The target was UPF0102 protein HYY90_01705, from unclassified Candidatus Omnitrophota.

Target sequence: MATEPQRRLNGRTSSRQQLGARSEELAARVLTSRGYRIAARNVRYPVGELDLVAWDGDTLCFVEVRATSSSQWGGGLASITPDKRRRLIRAARWYLARGAEPPREVRFDVVAIQWDVPASPTSELVQGAFTAD

Starting nanobody, numbered sequentially along the chain: EVQLLESGGGLVQPGGSLRLSCAASGFSFSDAVMYWVRQAPGKGPEWVSTIIWLVDLTYYADSVKGRFTISRDNSKNTLYLQMNSLRAEDTAVYYCAKYVSRGGLSGKLYRGQGTLVTVSS

This is the structural model for those sequences.
């Protein structure tokens, strides 16, 4: 048992929290390797939260990070439920309302990460994962 | 391809009102960020207003705040600009516009032919 201040704040870091942090960091690297510029991370509002906010050229992208450690793989990991979509849209609206100027375009992207191979996770970037309809 | 057709311009006295329309086609209007831009004679283009598809979030240039209202009707693929309390300095050709990007730095502004608004006594 650790006696350091960070242990008091969290008690014990869960493996789910560690996987989430690793996944977000990998997603940020995937995005920057594709030329995105990260604008914000882990943005939390009363109405919802945003994992990553990033520019793809003139397009402001709200990027959801999805991850699994199971052997299941495919497009299902990248899909967003209707409830999650609504929360993402509400959070994105809050983010945009705080900006001085509107972005030229707005898009929702997903980075899907599969950790079934411990040293060699796979990732997929899905641009425009959902739209208004 | 993107097609935009503005209408509703005309001659109006100071303090008057006009409503501009923009018929749009060639893209998913309900997912679009749409703009009004104006250009007075001999001047460069000036941004007027923007509407974002995310619950119709709107933005306005300081020079028009409180007087102009941007809106849209997705069922008609039509963008609107309601202009109230018009002033002589609002005289310009008004364009609706949309940036088109293919996921890079090469965004391009598409606009229609414009509609002339003249505010004069």
């Amino acid at each position: 048992m650790a006696t350091e201040p960070q242990r008091r704040l969290n008690g014990r870091t869960s493996s789910r929290q560690q996987l989430g942090a690793r996944s977000e960091e990998l997603a940020a690297r995937v995005l920057t390797s594709r030329g995105y510029r990260i604008a914000a991370r882990n943005v939390r509002y009363p109405v919802g939260e945003l994992d990553l906010v990033a520019w793809d050229g003139d397009t402001l992208c709200f990027v959801e990070v999805r991850a699994t450690s199971s052997s299941q793989w495919g497009g299902g990991l990248a899909s967003i439920t209707p409830d999650k979509r609504r929360r993402l849209i509400r959070a994105a609206r809050w983010y945009l309302a705080r900006g001085a100027e509107p972005p030229r375009e707005v898009r929702f992207d997903v980075v899907a990460i599969q950790w079934d191979v411990p040293a060699s996770p796979t990732s997929e970037l899905v641009q425009g994962a959902f739209t208004a309809d | 391809e993107v097609q935009l057709l503005e209408s509703g311009g005309g001659l109006v006295q100071p303090g008057g009102s006009l409503r501009l329309s923009c018929a749009a086609s060639g893209f998913s209007f309900s997912d679009a960020v749409m703009y009004w831009v104006r250009q007075a004679p001999g001047k460069g283009p000036e941004w007027v207003s923007t509407i974002i598809w995310l619950v119709d979030l709107t933005y306005y240039a300081d020079s028009v705040k409180g007087r102009f209202t941007i809106s849209r009707d997705n069922s008609k693929n039509t963008l609107y600009l309601q202009m109230n309390s018009l002033r002589a300095e609002d005289t310009a050709v008004y364009y609706c516009a949309k940036y088109v990007s293919r996921g890079g730095l090469s965004g391009k502004l598409y606009r229609g032919q414009g509609t002339l608004v003249t505010v004069s006594s």

All structures and effects described here were computed, not measured, and derive from an assessment of the predicted interface.

## Mutant L54->I

The edit L54->I, in CDR2, was predicted to improve binding over the starting design. Leucine had rested against target I89, A92 and F108, whereas isoleucine kept F108 and met R93, L96 and V106. The two are equal in size, so isoleucine's branching nearer the backbone probably suited this largely hydrophobic patch between helix and strand. The mutant became the incumbent, the design on which further edits were made.

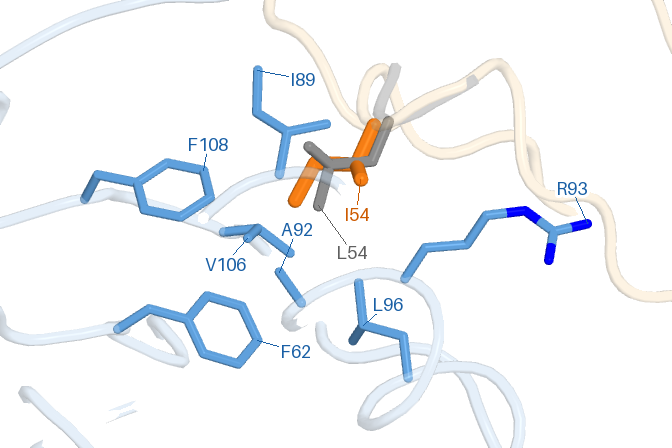
L54->I, with the old side chain in gray, the new in orange, and target residues including I89, L96, V106 and F108 in blue. Throughout, dashed lines are the polar contacts of just the one model drawn; only those that persist from model to model count as bonds in the text.

## Mutant V33->A

Shortening a CDR1 side chain with V33->A had a negative predicted effect. Valine had touched target R104 and E105; alanine retained only E105, adding a backbone hydrogen bond to it. Other hydrogen bonds appeared, but binder I52 lost contact with target P103 and V106. The lost packing apparently outweighed the polar gains, and valine stayed.

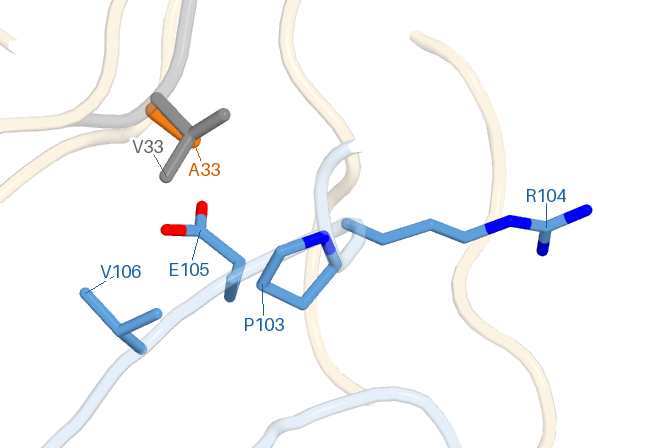
V33->A beside target P103, R104, E105 and V106.

## Mutant S106->P

The predicted effect of S106->P, in CDR3, was neutral. Serine and proline alike only grazed target D58. Elsewhere, binder S30 gained a hydrogen bond to target D133 while binder D31 approached that same negative charge, changes that may have offset each other. The edit was not kept.

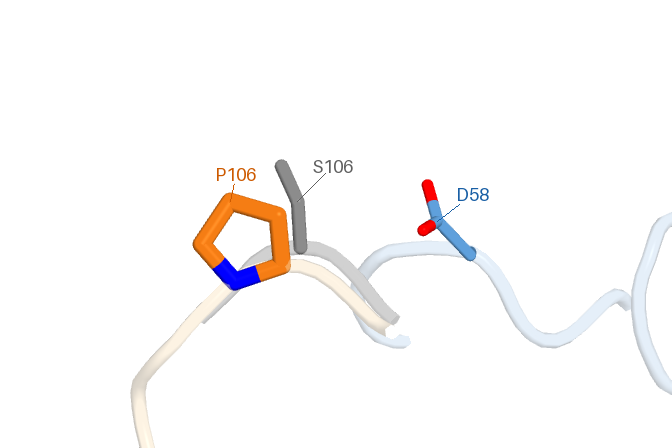
S106->P near target D58.

## Mutant Y99->N

Y99->N, in CDR3, was predicted to impair binding severely and was discarded. Tyrosine had lain against target R104, as aromatic rings often do with arginine's flat, charged end. The mutant could not be placed reliably on the target, so loss of that pairing is only an inferred cause.

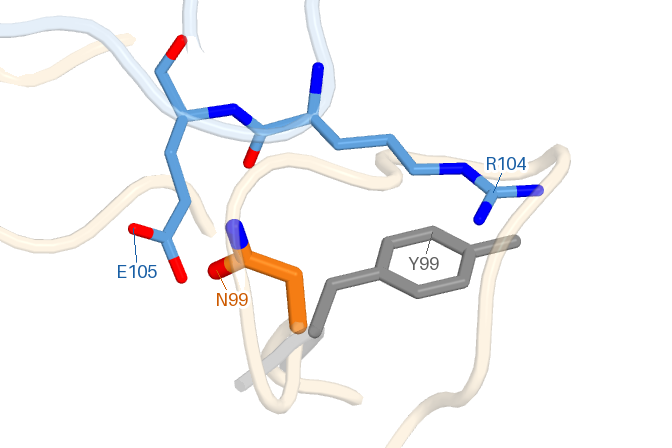
Y99->N laid onto the incumbent's pose, with target R104 and E105.

## Mutant I54->V

For I54->V the predicted effect was negative, and isoleucine remained. Valine touched target I89 and F108 but not R93, L96 or V106. Neighbouring binder W53 also lost its hydrogen bond to the target V106 backbone and its packing with F108 and T131. Removing one carbon seemingly unsettled this part of CDR2, despite new contacts by binder V33 and V55.

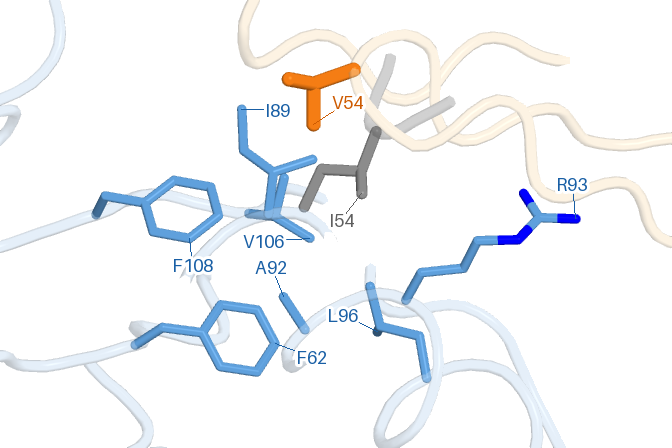
I54->V among target I89, R93, L96, V106 and F108.

## Mutant L57->A

The CDR2 edit L57->A had a strongly negative predicted effect. Leucine had covered L96 on the target helix, and with alanine no dependable binding arrangement emerged. A methyl group was probably too short to maintain this hydrophobic contact. The incumbent stood.

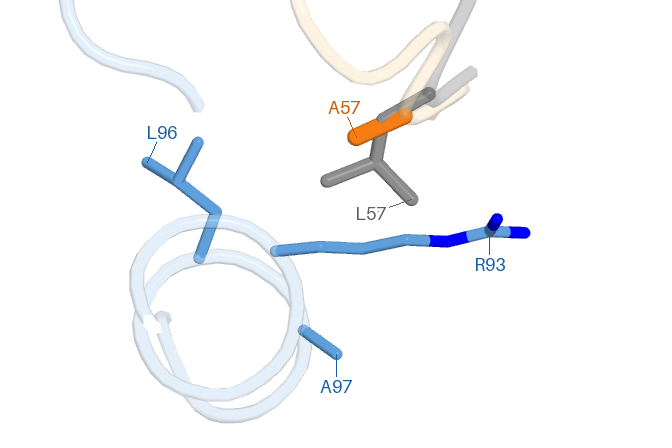
L57->A facing target R93, L96 and A97.

## Mutant G107->S

Adding a side chain in CDR3 with G107->S was predicted to improve binding. Serine preserved glycine's backbone hydrogen bond to target D58 and added hydrogen bonds to target D58 and R104; binder S30 also bonded to target D133. A small hydroxyl, able both to donate and to accept, plausibly suited the oppositely charged D58 and R104. The edit joined L54->I in the incumbent.

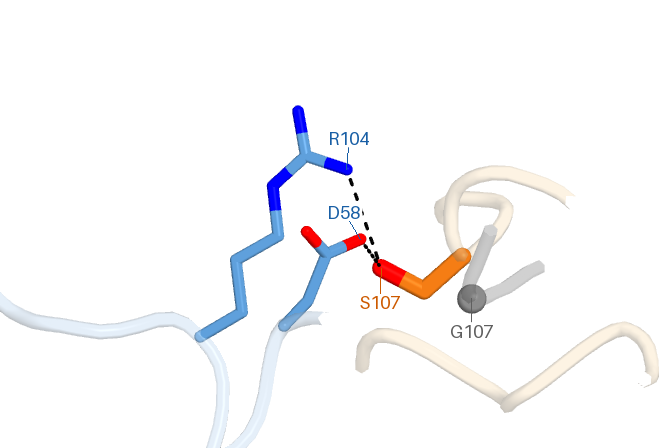
G107->S with target D58 and R104.

## Mutant S106->P beside S107

Repeated next to the new serine, S106->P was predicted to leave binding essentially unchanged and was not adopted. Either residue made only glancing contact with target D58, suggesting a peripheral position that tolerated proline's rigidity without profiting from it.

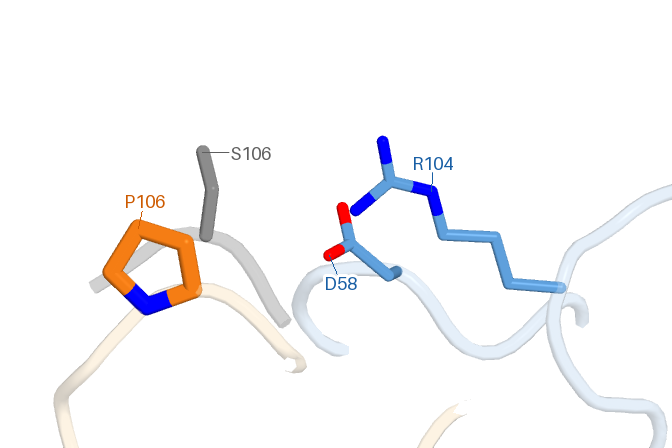
S106->P with target D58 and R104.

## Mutant S107->R

S107->R was predicted to impair binding. Arginine kept the backbone hydrogen bond to target D58, formed a salt bridge with it, hydrogen-bonded to target T59 and touched E105. However, it gave up serine's bond to target R104 and came close to the target's own R107. That loss and the repulsion between like charges may have outweighed the added contacts. Serine was retained.

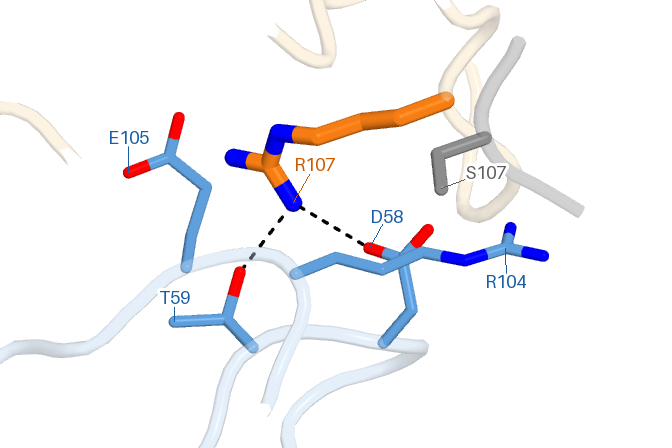
S107->R amid target D58, T59, R104 and E105.

## Mutant Y35->N

At the end of CDR1, Y35->N had a positive predicted effect and was carried forward. Tyrosine had hydrogen-bonded to the backbone of target P103, whereas asparagine made no persistent contact. Binder S101, however, gained hydrogen bonds to target T59 and E105. The benefit was presumably indirect, with removal of the bulky ring letting CDR3 settle against the target.

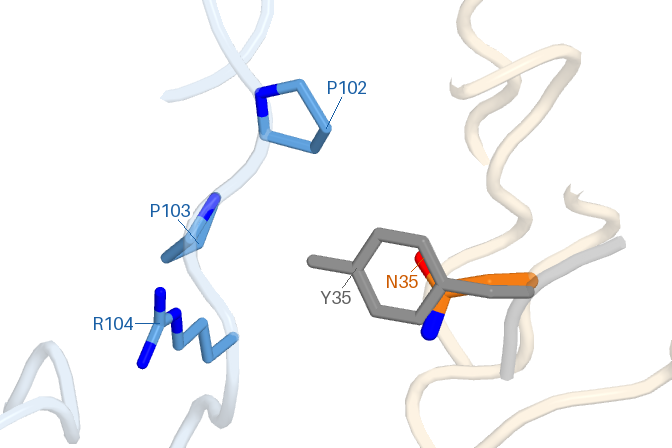
Y35->N near target P102, P103 and R104.

## Mutant I52->V

Binding was predicted to change little with I52->V, in CDR2. Isoleucine had reached target L96, P103 and V106, while valine reached only P103. The contacts do not explain why this loss was tolerated. The incumbent kept isoleucine.

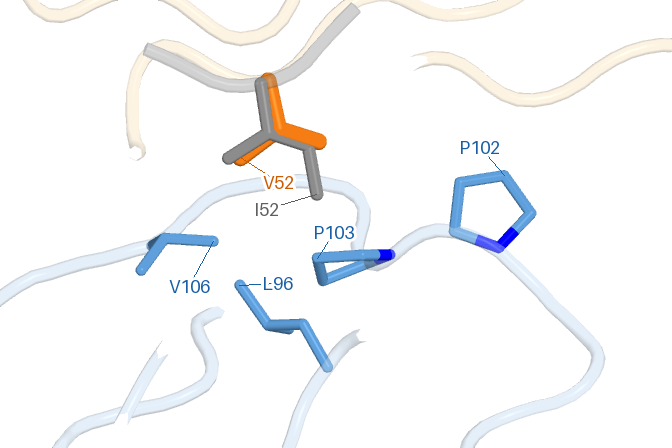
I52->V with target L96, P102, P103 and V106.

## Mutant V33->E

The predicted effect of V33->E was strongly negative, and the edit was rejected. Valine had sat against target R104 and E105, but glutamate yielded no trustworthy model of the complex. A longer, charged side chain may have crowded the site or repelled E105. Together with the alanine result, this suggested a preference for a nonpolar group of about valine's size.

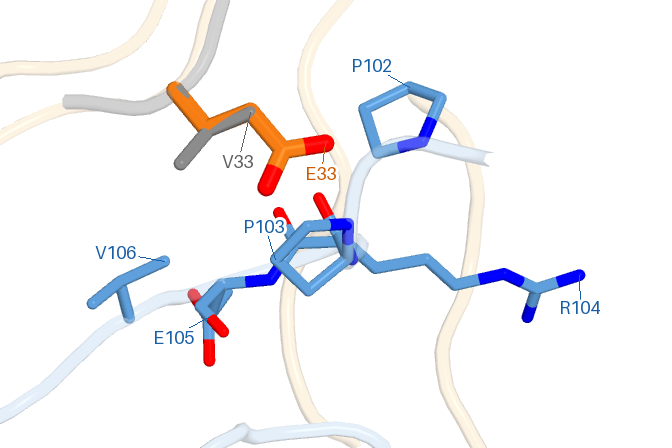
V33->E laid onto the incumbent's pose, with target residues P102 to V106.

## Mutant Y99->W

Exchanging aromatic rings through Y99->W had a neutral predicted effect. Tryptophan lay against target R104 as tyrosine had, which suggested that the ring mattered more than the hydroxyl. Tyrosine stayed in the incumbent.

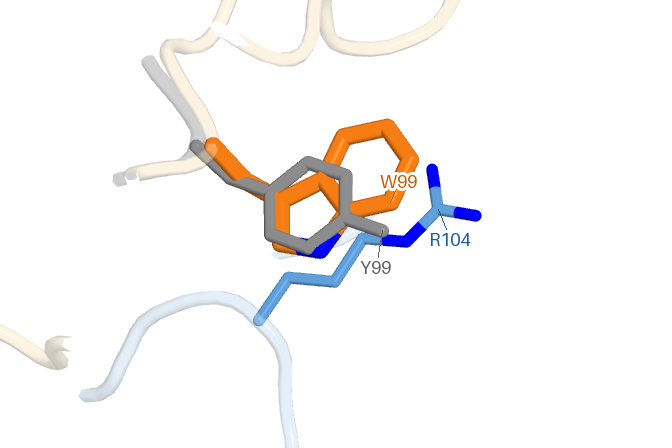
Y99->W beside target R104.

## Mutant Y99->I

Y99->I was predicted to impair binding greatly and was dropped. Isoleucine still touched target R104, but binder S101 lost its hydrogen bond to target E105, and binder S107 lost its backbone hydrogen bond and packing with target D58. Since tryptophan was tolerated and asparagine was not, an aromatic face here probably helped position the rest of CDR3.

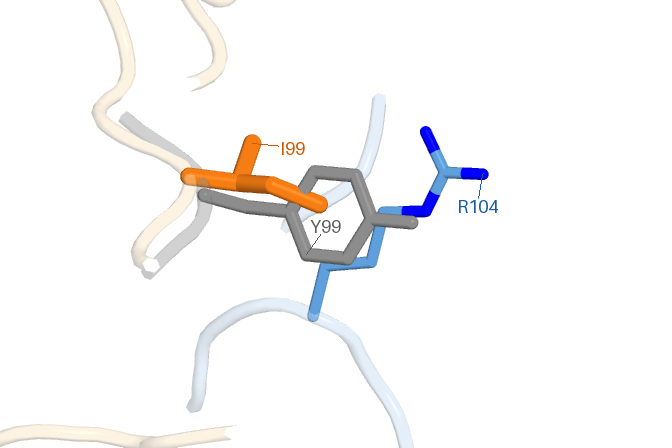
Y99->I beside target R104.

## Mutant D31->I

The CDR1 edit D31->I was predicted neither to improve nor to impair binding, and was not kept. Both residues leaned on target T131, but only aspartate hydrogen-bonded to the backbone of target A132. That bond apparently contributed little, or nonpolar contact made up for it.

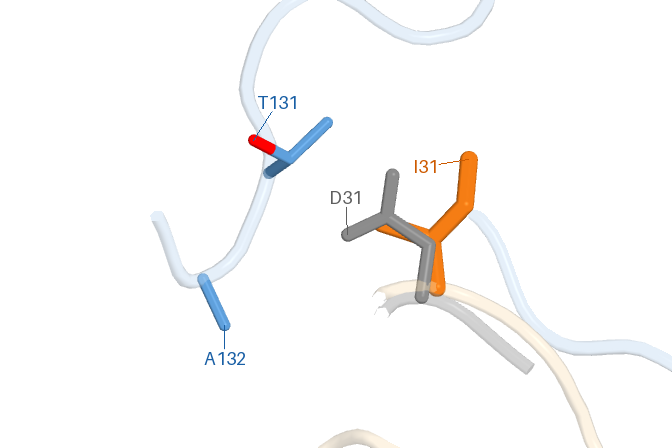
D31->I with target T131 and A132.

## Mutant W53->M

For W53->M, in CDR2, the predicted effect was positive, and the mutant became the incumbent. Tryptophan had hydrogen-bonded to the target V106 backbone and touched F108, T131 and A132; methionine held no lasting contact. Around it, binder V33 gained target V106, binder I54 traded target R93 and L96 for I89 and A132, and binder W47 lost target P102. The slimmer side chain may have let its neighbours seat better, although the contacts alone do not account for the gain.

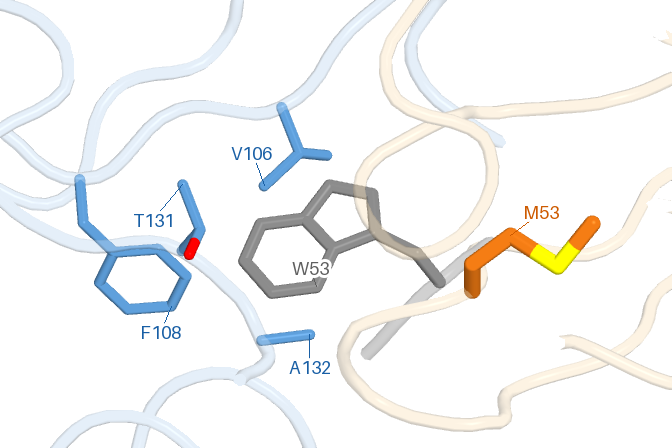
W53->M near target V106, F108, T131 and A132.

## The final design and the target's preferences

The best design combined Y35->N/W53->M/L54->I/G107->S and was predicted to bind far better than the starting nanobody.

Final sequence: EVQLLESGGGLVQPGGSLRLSCAASGFSFSDAVMNWVRQAPGKGPEWVSTIIMIVDLTYYADSVKGRFTISRDNSKNTLYLQMNSLRAEDTAVYYCAKYVSRGGLSSKLYRGQGTLVTVSS

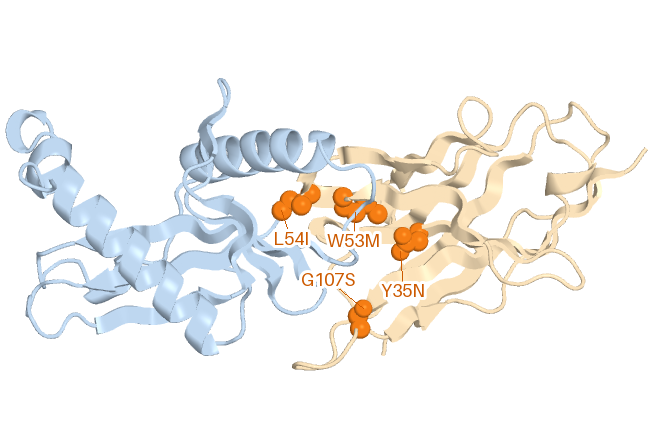
The whole final complex, with the target in pale blue, the binder in pale orange and side chains that differ from the start as orange spheres.

The predictions favored a hydrophobic CDR2 against the target's helix and adjacent strand. Binder position 54, beside target F108, did better with isoleucine than with leucine or valine, and binder L57 covered target L96 and A97. Binder V33 supplied a compact nonpolar contact with target R104, E105 and V106.

In CDR3, they favored an aromatic residue at 99 against target R104 and a small hydrogen-bonding serine at 107 beside target D58 and R104. Binder K98 and S101 engaged target E105, though neither was varied. Binder positions 35 and 53 did better with asparagine and methionine than with their original rings, while 31, 52 and 106 tolerated the edits tried.

The predictions weighed against trimming binder V33 or L57 to alanine, placing glutamate at 33 or arginine at 107, and removing the aromatic ring at 99.